# Side-chain preferences of a minibinder against a DUF302 domain

The binder covers a surface that spans several strands of its target, a DUF302 domain-containing protein from an unclassified Mesorhizobium, together with neighbouring loops and short helical stretches. It is a 71-residue minibinder. All structures here are models, and each outcome reflects a computed assessment of the interface, with no affinity measured.

Target sequence: MRDASDVSNGTAGVATWAGSHNGERAQVRTIVDTLATRKLPARWLSVSITEPVAVPGVFDMMMRPGSPTTFSNFDHLEHTLPKTAAFPDEAVLRTNRKGVVFPQEVIAAHAGIFAEGHAKELLITPKGVRIVWLLAQADRARYGVFRQAAFGDARLDPALIEKLLGAASSVRDAINQCERQAA

Starting binder: SVTLDITESVTVGELVKRIYEKAQRYEAERGERSDTVIVKIGGFTFEQEVEADMTPEELEEIVESSRDELN

Each round applies several mutations to the running best and is compared with it. Mutated positions always belong to the binder.

## The binder's tail and the target's strands

Round 1 makes V10I, S66A, R67P and L70F. Val10 forms a backbone hydrogen bond with target Leu156, Ser66 rests on target Thr16, Arg67 grazes the surface, and Leu70 lies against target Lys127 through Arg130. Predicted affinity increases, and this design becomes the running best. Phe70 reaches further, to target Ser48, Thr50, Leu123 and Thr125, while the other positions keep their contacts. The broad ring plausibly covers these strands better, although no variant isolates its contribution.

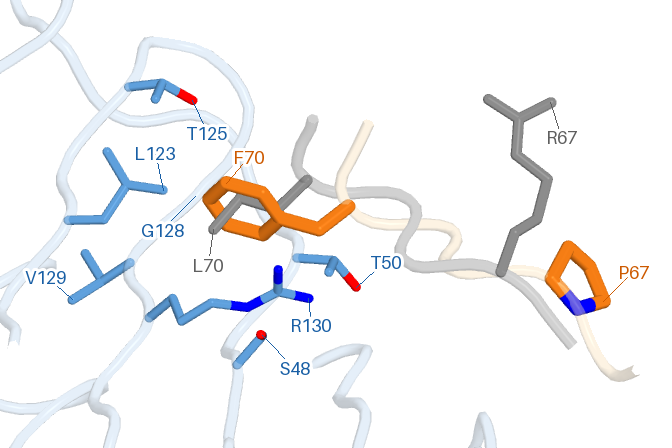
L70F and R67P with target Ser48, Thr50, Leu123, Thr125 and Arg130; in close-ups, old side chains are gray, new ones orange and target residues blue. Each close-up shows one of several predicted models, with close polar atoms joined by dashes; only those that persist from model to model count as bonds in the text.

Round 2 combines F44L, E60R and D68N. Phe44 covers target Trp17, Val28, Leu165 and their neighbours, Glu60 touches target Phe151, and Asp68 forms salt bridges with target Arg29 and Arg130. The variant is predicted to bind worse. Leu44 no longer reaches Trp17 or Leu165, Asn68 loses the salt bridges, and Arg60 pairs with target Asp153 as binder Val12 leaves Phe151. Thinner hydrophobic packing is a likely cost.

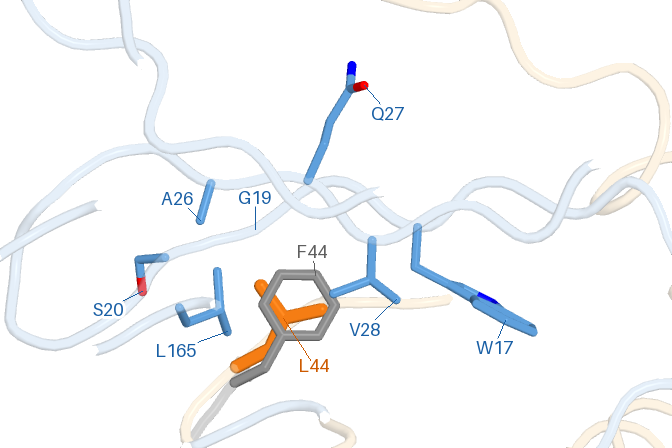
F44L with target Trp17, Ala26, Val28 and Leu165.

In round 3, V16W, E57I and V63Y replace Val16, which brushes target Trp17 and Phe151; Glu57, which has no steady partner; and Val63, which packs against target Ala15, Trp17 and Phe151. Predicted binding is weaker. The binder shifts, bringing Trp16 to target Ala4 and Tyr63 to target Arg29. One or both rings may be too bulky for the original fit.

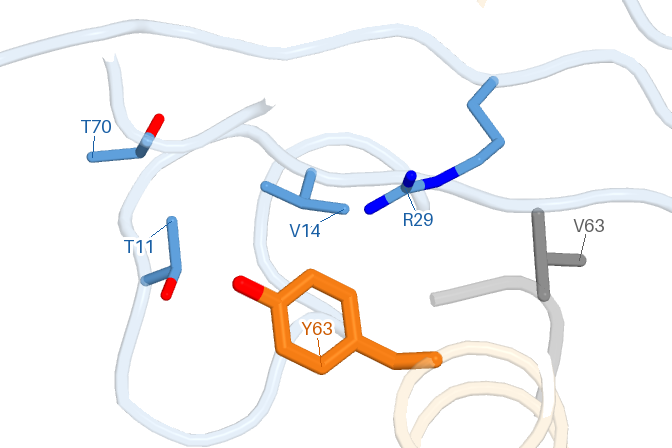
V63Y with target Thr11, Val14, Arg29 and Thr70, the old binder overlaid on the new pose.

## The loops flanking the centre

Round 4 introduces E8Q, T11A, T45L and Q48M. Thr45 hydrogen-bonds to target Ser20 through the backbone, while the other residues only skim the target. Predicted affinity is essentially unchanged, and the running best stays. Leu45 keeps the backbone bond and Ala11 touches target Asp153, suggesting that these side chains matter little.

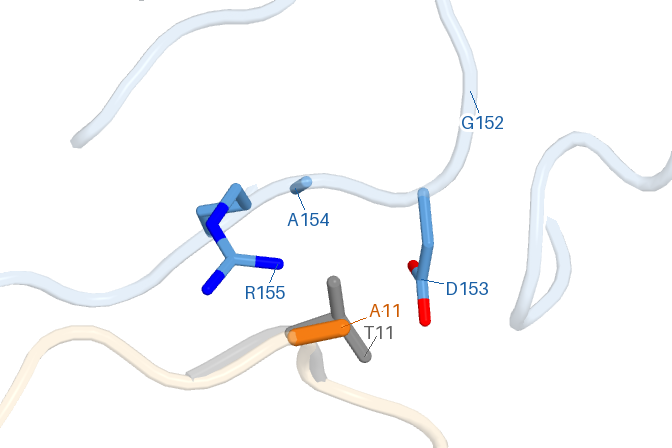
T11A with target Gly152, Asp153, Ala154 and Arg155.

Round 5 tests V63T, A66S and P67E, where Val63 meets target Ala15, Trp17 and Phe151, Ala66 rests on target Thr16, and Pro67 makes only light contact. The design scores below the running best. Thr63 merely grazes Thr16, and Ser66 and Glu67 have no lasting partners. Threonine matches valine in size, so its hydroxyl may suit this nonpolar patch poorly.

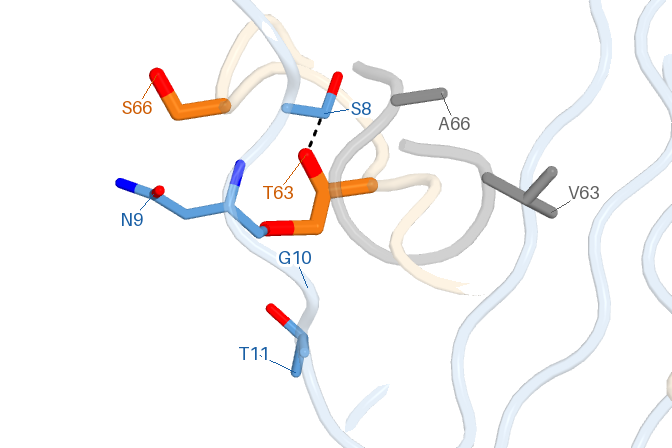
V63T and A66S with target Ser8 through Thr11, the old binder overlaid on the new pose.

Round 6 brings Q48I, E64T, D68S and E69F. Gln48 brushes target Trp17, Glu64 touches target Phe151, Asp68 pairs with target Arg29 and Arg130, and the Glu69 backbone bonds to target Gln27. Predicted affinity decreases. Phe69 adds packing on target Gln27, Thr50 and Lys127, but the salt bridges disappear and binder Val12 leaves Trp17. The added peripheral contact apparently cannot offset these losses.

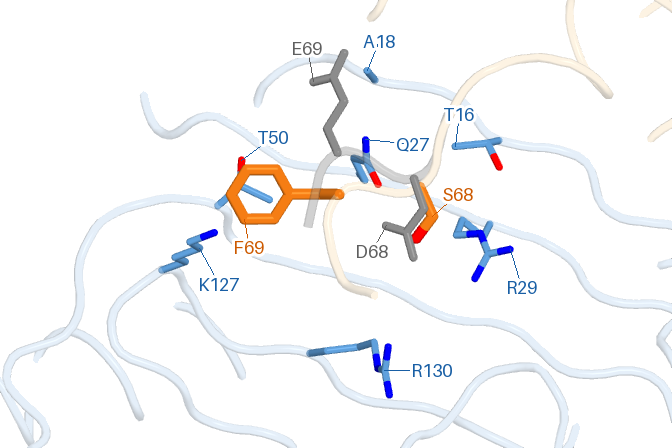
D68S and E69F with target Gln27, Arg29, Thr50, Lys127 and Arg130.

The mutations of round 7 are S9T, D68N and E69L. Ser9 hydrogen-bonds to target Arg155, Asp68 has its salt bridges, and Glu69 its backbone bond to target Gln27. The variant scores level with the running best, which is retained. Thr9 packs on target Arg155 and Asp157, and both Asn68 and Leu69 bond to Gln27. The salt bridges are gone, so they seem dispensable in this combination.

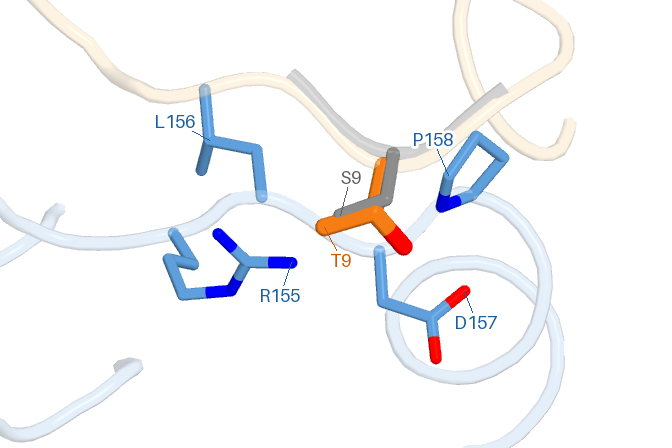
S9T with target Arg155 through Pro158.

## Around target Phe151 and the arginines

Round 8 applies I6M, F46Y and E64F. Ile6 skims target Pro158, Phe46 lies on target Trp17, and Glu64 touches target Phe151. This design is predicted to bind worse. Tyr46 stays on Trp17 and Phe64 adds target Val14 and Ala15, but binder Val12 and Glu60 lose Phe151, and binder Leu15 loses Trp17. The added bulk may displace existing packing.

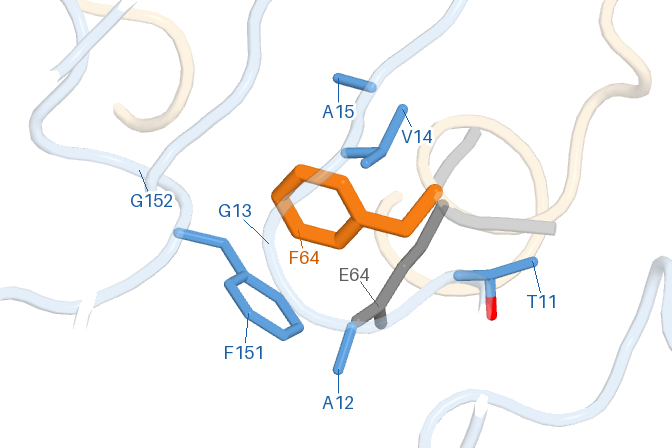
E64F with target Val14, Ala15 and Phe151.

In round 9, I10W, Q48V and D68Q alter Ile10, backbone-bonded to target Leu156; Gln48, at the edge of target Trp17; and Asp68, paired with the target arginines. Predicted affinity decreases. Trp10 reaches target Trp17, Pro158 and Ile161, but the binder moves, Gln68 nearly disengages, and binder Val12 loses target Phe151 and its backbone bond to target Ala154. The indole perhaps fits only at its neighbours' expense.

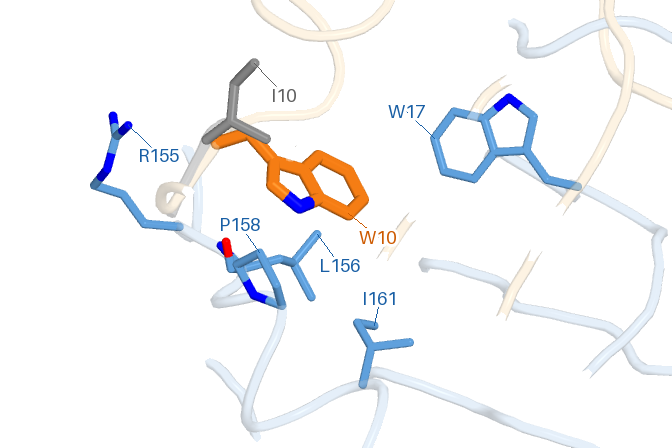
I10W with target Trp17, Leu156, Pro158 and Ile161.

Round 10 makes S9D, E60L and D68W. Ser9 bonds to target Arg155, Glu60 rests on target Phe151, and Asp68 engages target Gln27, Arg29 and Arg130. Predicted binding is weaker. Asp9 gains a salt bridge to Arg155 and Leu60 keeps Phe151, but Trp68 only packs on Arg29, and binder Glu69 loses its bond to Gln27. A large ring may disturb the tail's polar contacts.

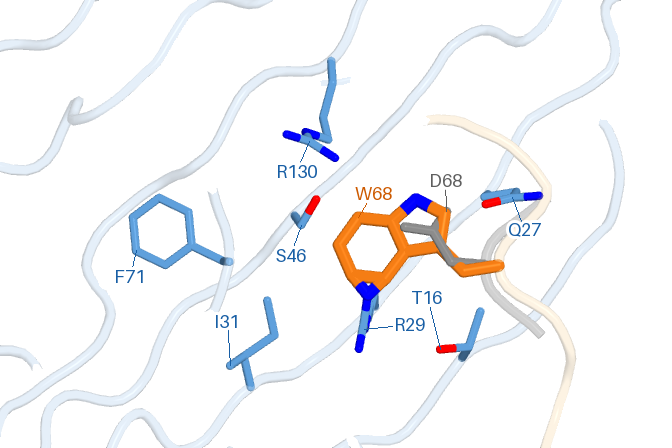
D68W with target Gln27, Arg29 and Arg130.

Round 11 joins I10T, E57D, D68E and E69K. Ile10 bonds to target Leu156, Glu57 has no regular partner, and Asp68 and Glu69 hold the tail at target Gln27. The result scores below the running best. Thr10 keeps its bond, but Glu68 and Lys69 lose steady contact and binder Val12 loses target Phe151. Retaining a negative charge at position 68 is apparently not enough to hold the tail.

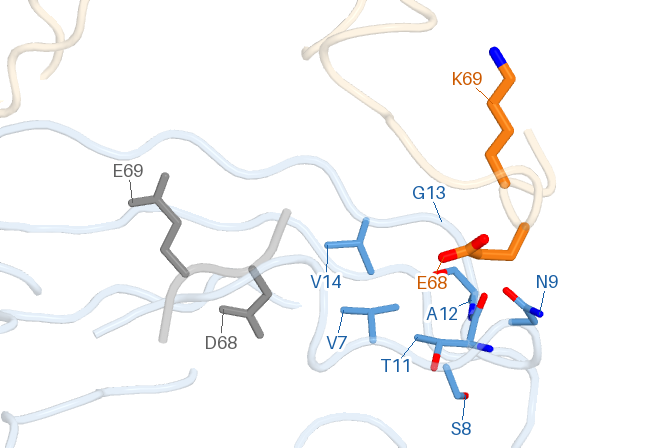
D68E and E69K with target Val7, Ser8, Asn9 and Thr11 through Val14, the old binder overlaid on the new pose.

## The hydrophobic centre and its margins

Round 12 introduces V12Q, F46M and P67F. Val12 nestles among target Trp17, Thr30, Phe151, Gly152, Ala154 and Leu156; Phe46 lies on Trp17; and Pro67 skims target Gln27. Predicted affinity decreases sharply. Met46 keeps Trp17 and the Phe67 backbone bonds to Gln27. Gln12 hydrogen-bonds to Thr30 but loses most of valine's packing, suggesting that a longer, polar side chain fits this pocket badly.

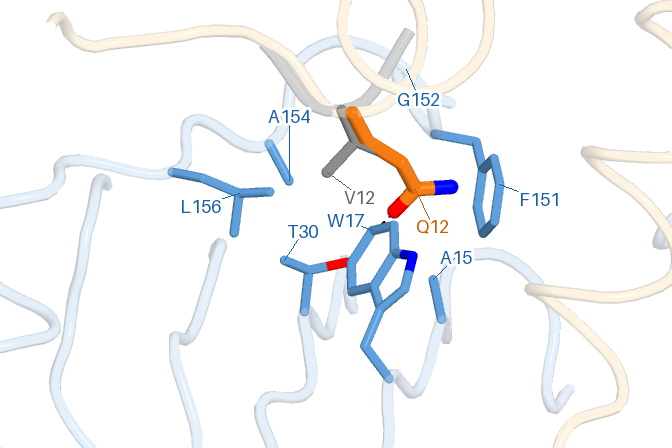
V12Q with target Trp17, Thr30, Phe151, Ala154 and Leu156.

Round 13 combines F44I, E60G and F70H. Phe44 spans target Trp17 to Leu165, Glu60 touches target Phe151, and Phe70 covers the patch around target Leu123. The variant is predicted to bind worse. His70 adds hydrogen bonds to target Thr125 and Gly128, but Ile44 misses Trp17, and binder positions 12, 60 and 64 all lose Phe151. As in round 2, lost packing on the target's aromatic residues is a likely cause.

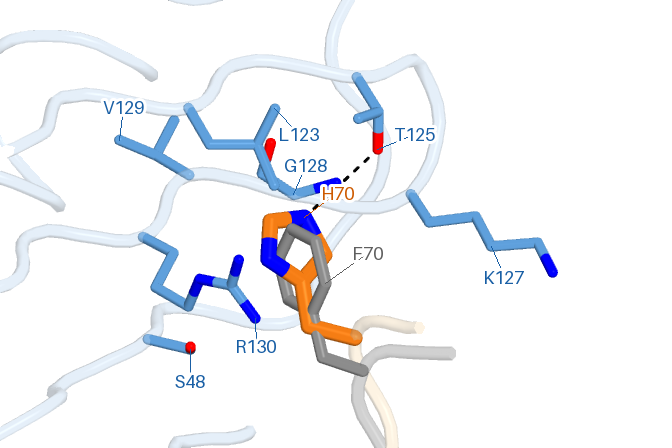
F70H with target Ser48, Leu123, Thr125, Gly128 and Arg130.

In round 14, T7E, A66V and E69D replace Thr7, which brushes target Pro158; Ala66, on target Thr16; and Glu69, backbone-bonded to target Gln27. Predicted binding hardly changes, so the running best stands. Val66 keeps Thr16, while binder positions 68 and 69 both lose their bonds to Gln27. Those bonds appear to contribute little here.

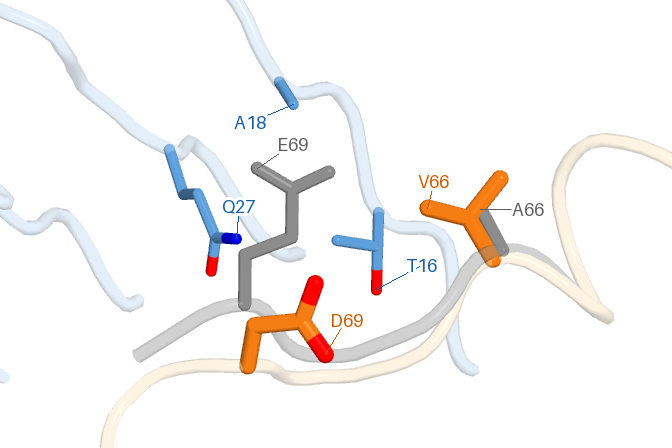
E69D and A66V with target Thr16, Ala18 and Gln27.

Round 15 makes Y20W, D35G and E69L. Neither Tyr20 nor Asp35 contacts the target consistently, and Glu69 has its backbone bond to target Gln27. The design scores above the running best and replaces it. Leu69 keeps that bond, while Trp20 and Gly35 remain without steady partners. The contacts do not explain the gain, and E69L was also part of the neutral round 7.

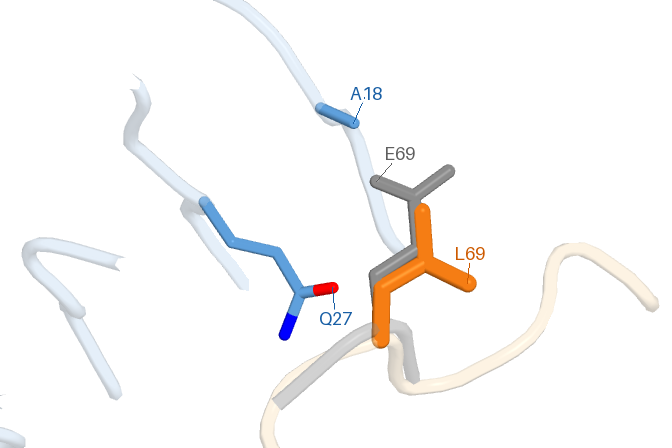
E69L with target Ala18 and Gln27.

Round 16 tests V12I, E64P and D68S. Val12 fills its pocket, Glu64 touches target Phe151 and now pairs with target Arg2, and Asp68 bridges to target Arg29 and Arg130. Predicted binding is much weaker. The binder shifts: Ile12 loses Phe151, Pro64 moves to target Thr16 and Trp17, and Ser68 nearly detaches. The extra carbon may crowd the pocket, or proline may distort the binder's second helix.

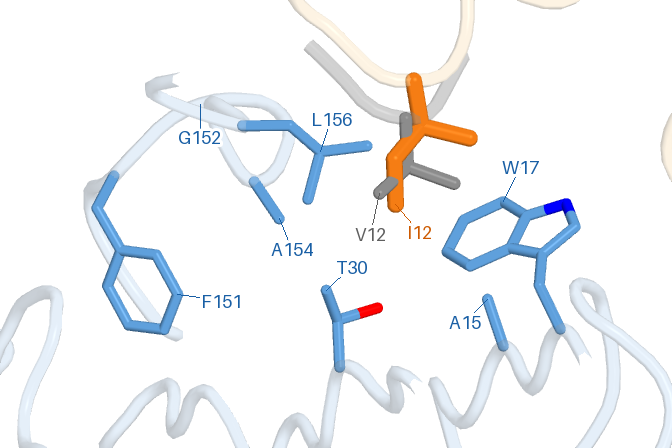
V12I with target Trp17, Thr30, Phe151, Ala154 and Leu156.

## What the target asks of a binder

The overall best is the round 15 design, carrying V10I, Y20W, D35G, S66A, R67P, E69L and L70F. It is predicted to bind far better than the starting design, with a confidently modelled interface.

Final binder: SVTLDITESITVGELVKRIWEKAQRYEAERGERSGTVIVKIGGFTFEQEVEADMTPEELEEIVESAPDLFN

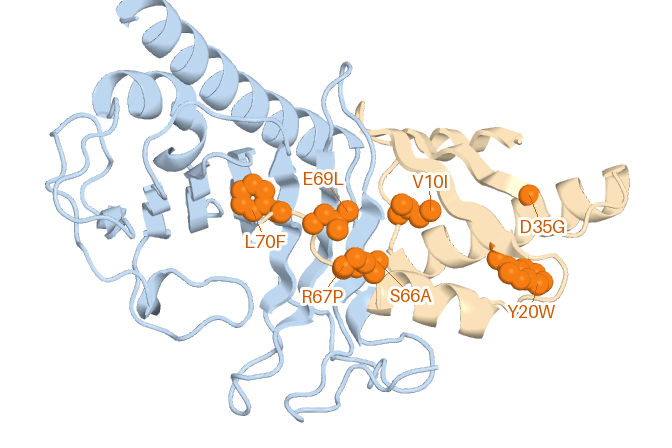
The final complex, with the target pale blue, the binder pale orange and side chains that differ from the start as orange spheres.

Because mutations came in groups, individual preferences remain inferences. The predictions favor compact, nonpolar valines at binder positions 12 and 63, close to target Trp17 and Phe151. Every variant that loses the contact between position 12 and Phe151 scores lower. They also favor phenylalanine at position 44, reaching target Trp17 and Leu165, and at position 70, over target Ser48, Leu123 and Thr125. Backbone hydrogen bonds from binder positions 10, 12 and 45 to target Leu156, Ala154 and Ser20 complete the frame.

Aspartate suits position 68 beside target Arg29 and Arg130, although asparagine is tolerated in one combination, and positions 11, 45, 66 and 69 allow some variation. The predictions argue against polar or larger side chains at 12 and 63, smaller ones at 44, and bulky rings at 10, 64 or 68 that gain contact at the expense of the existing fit.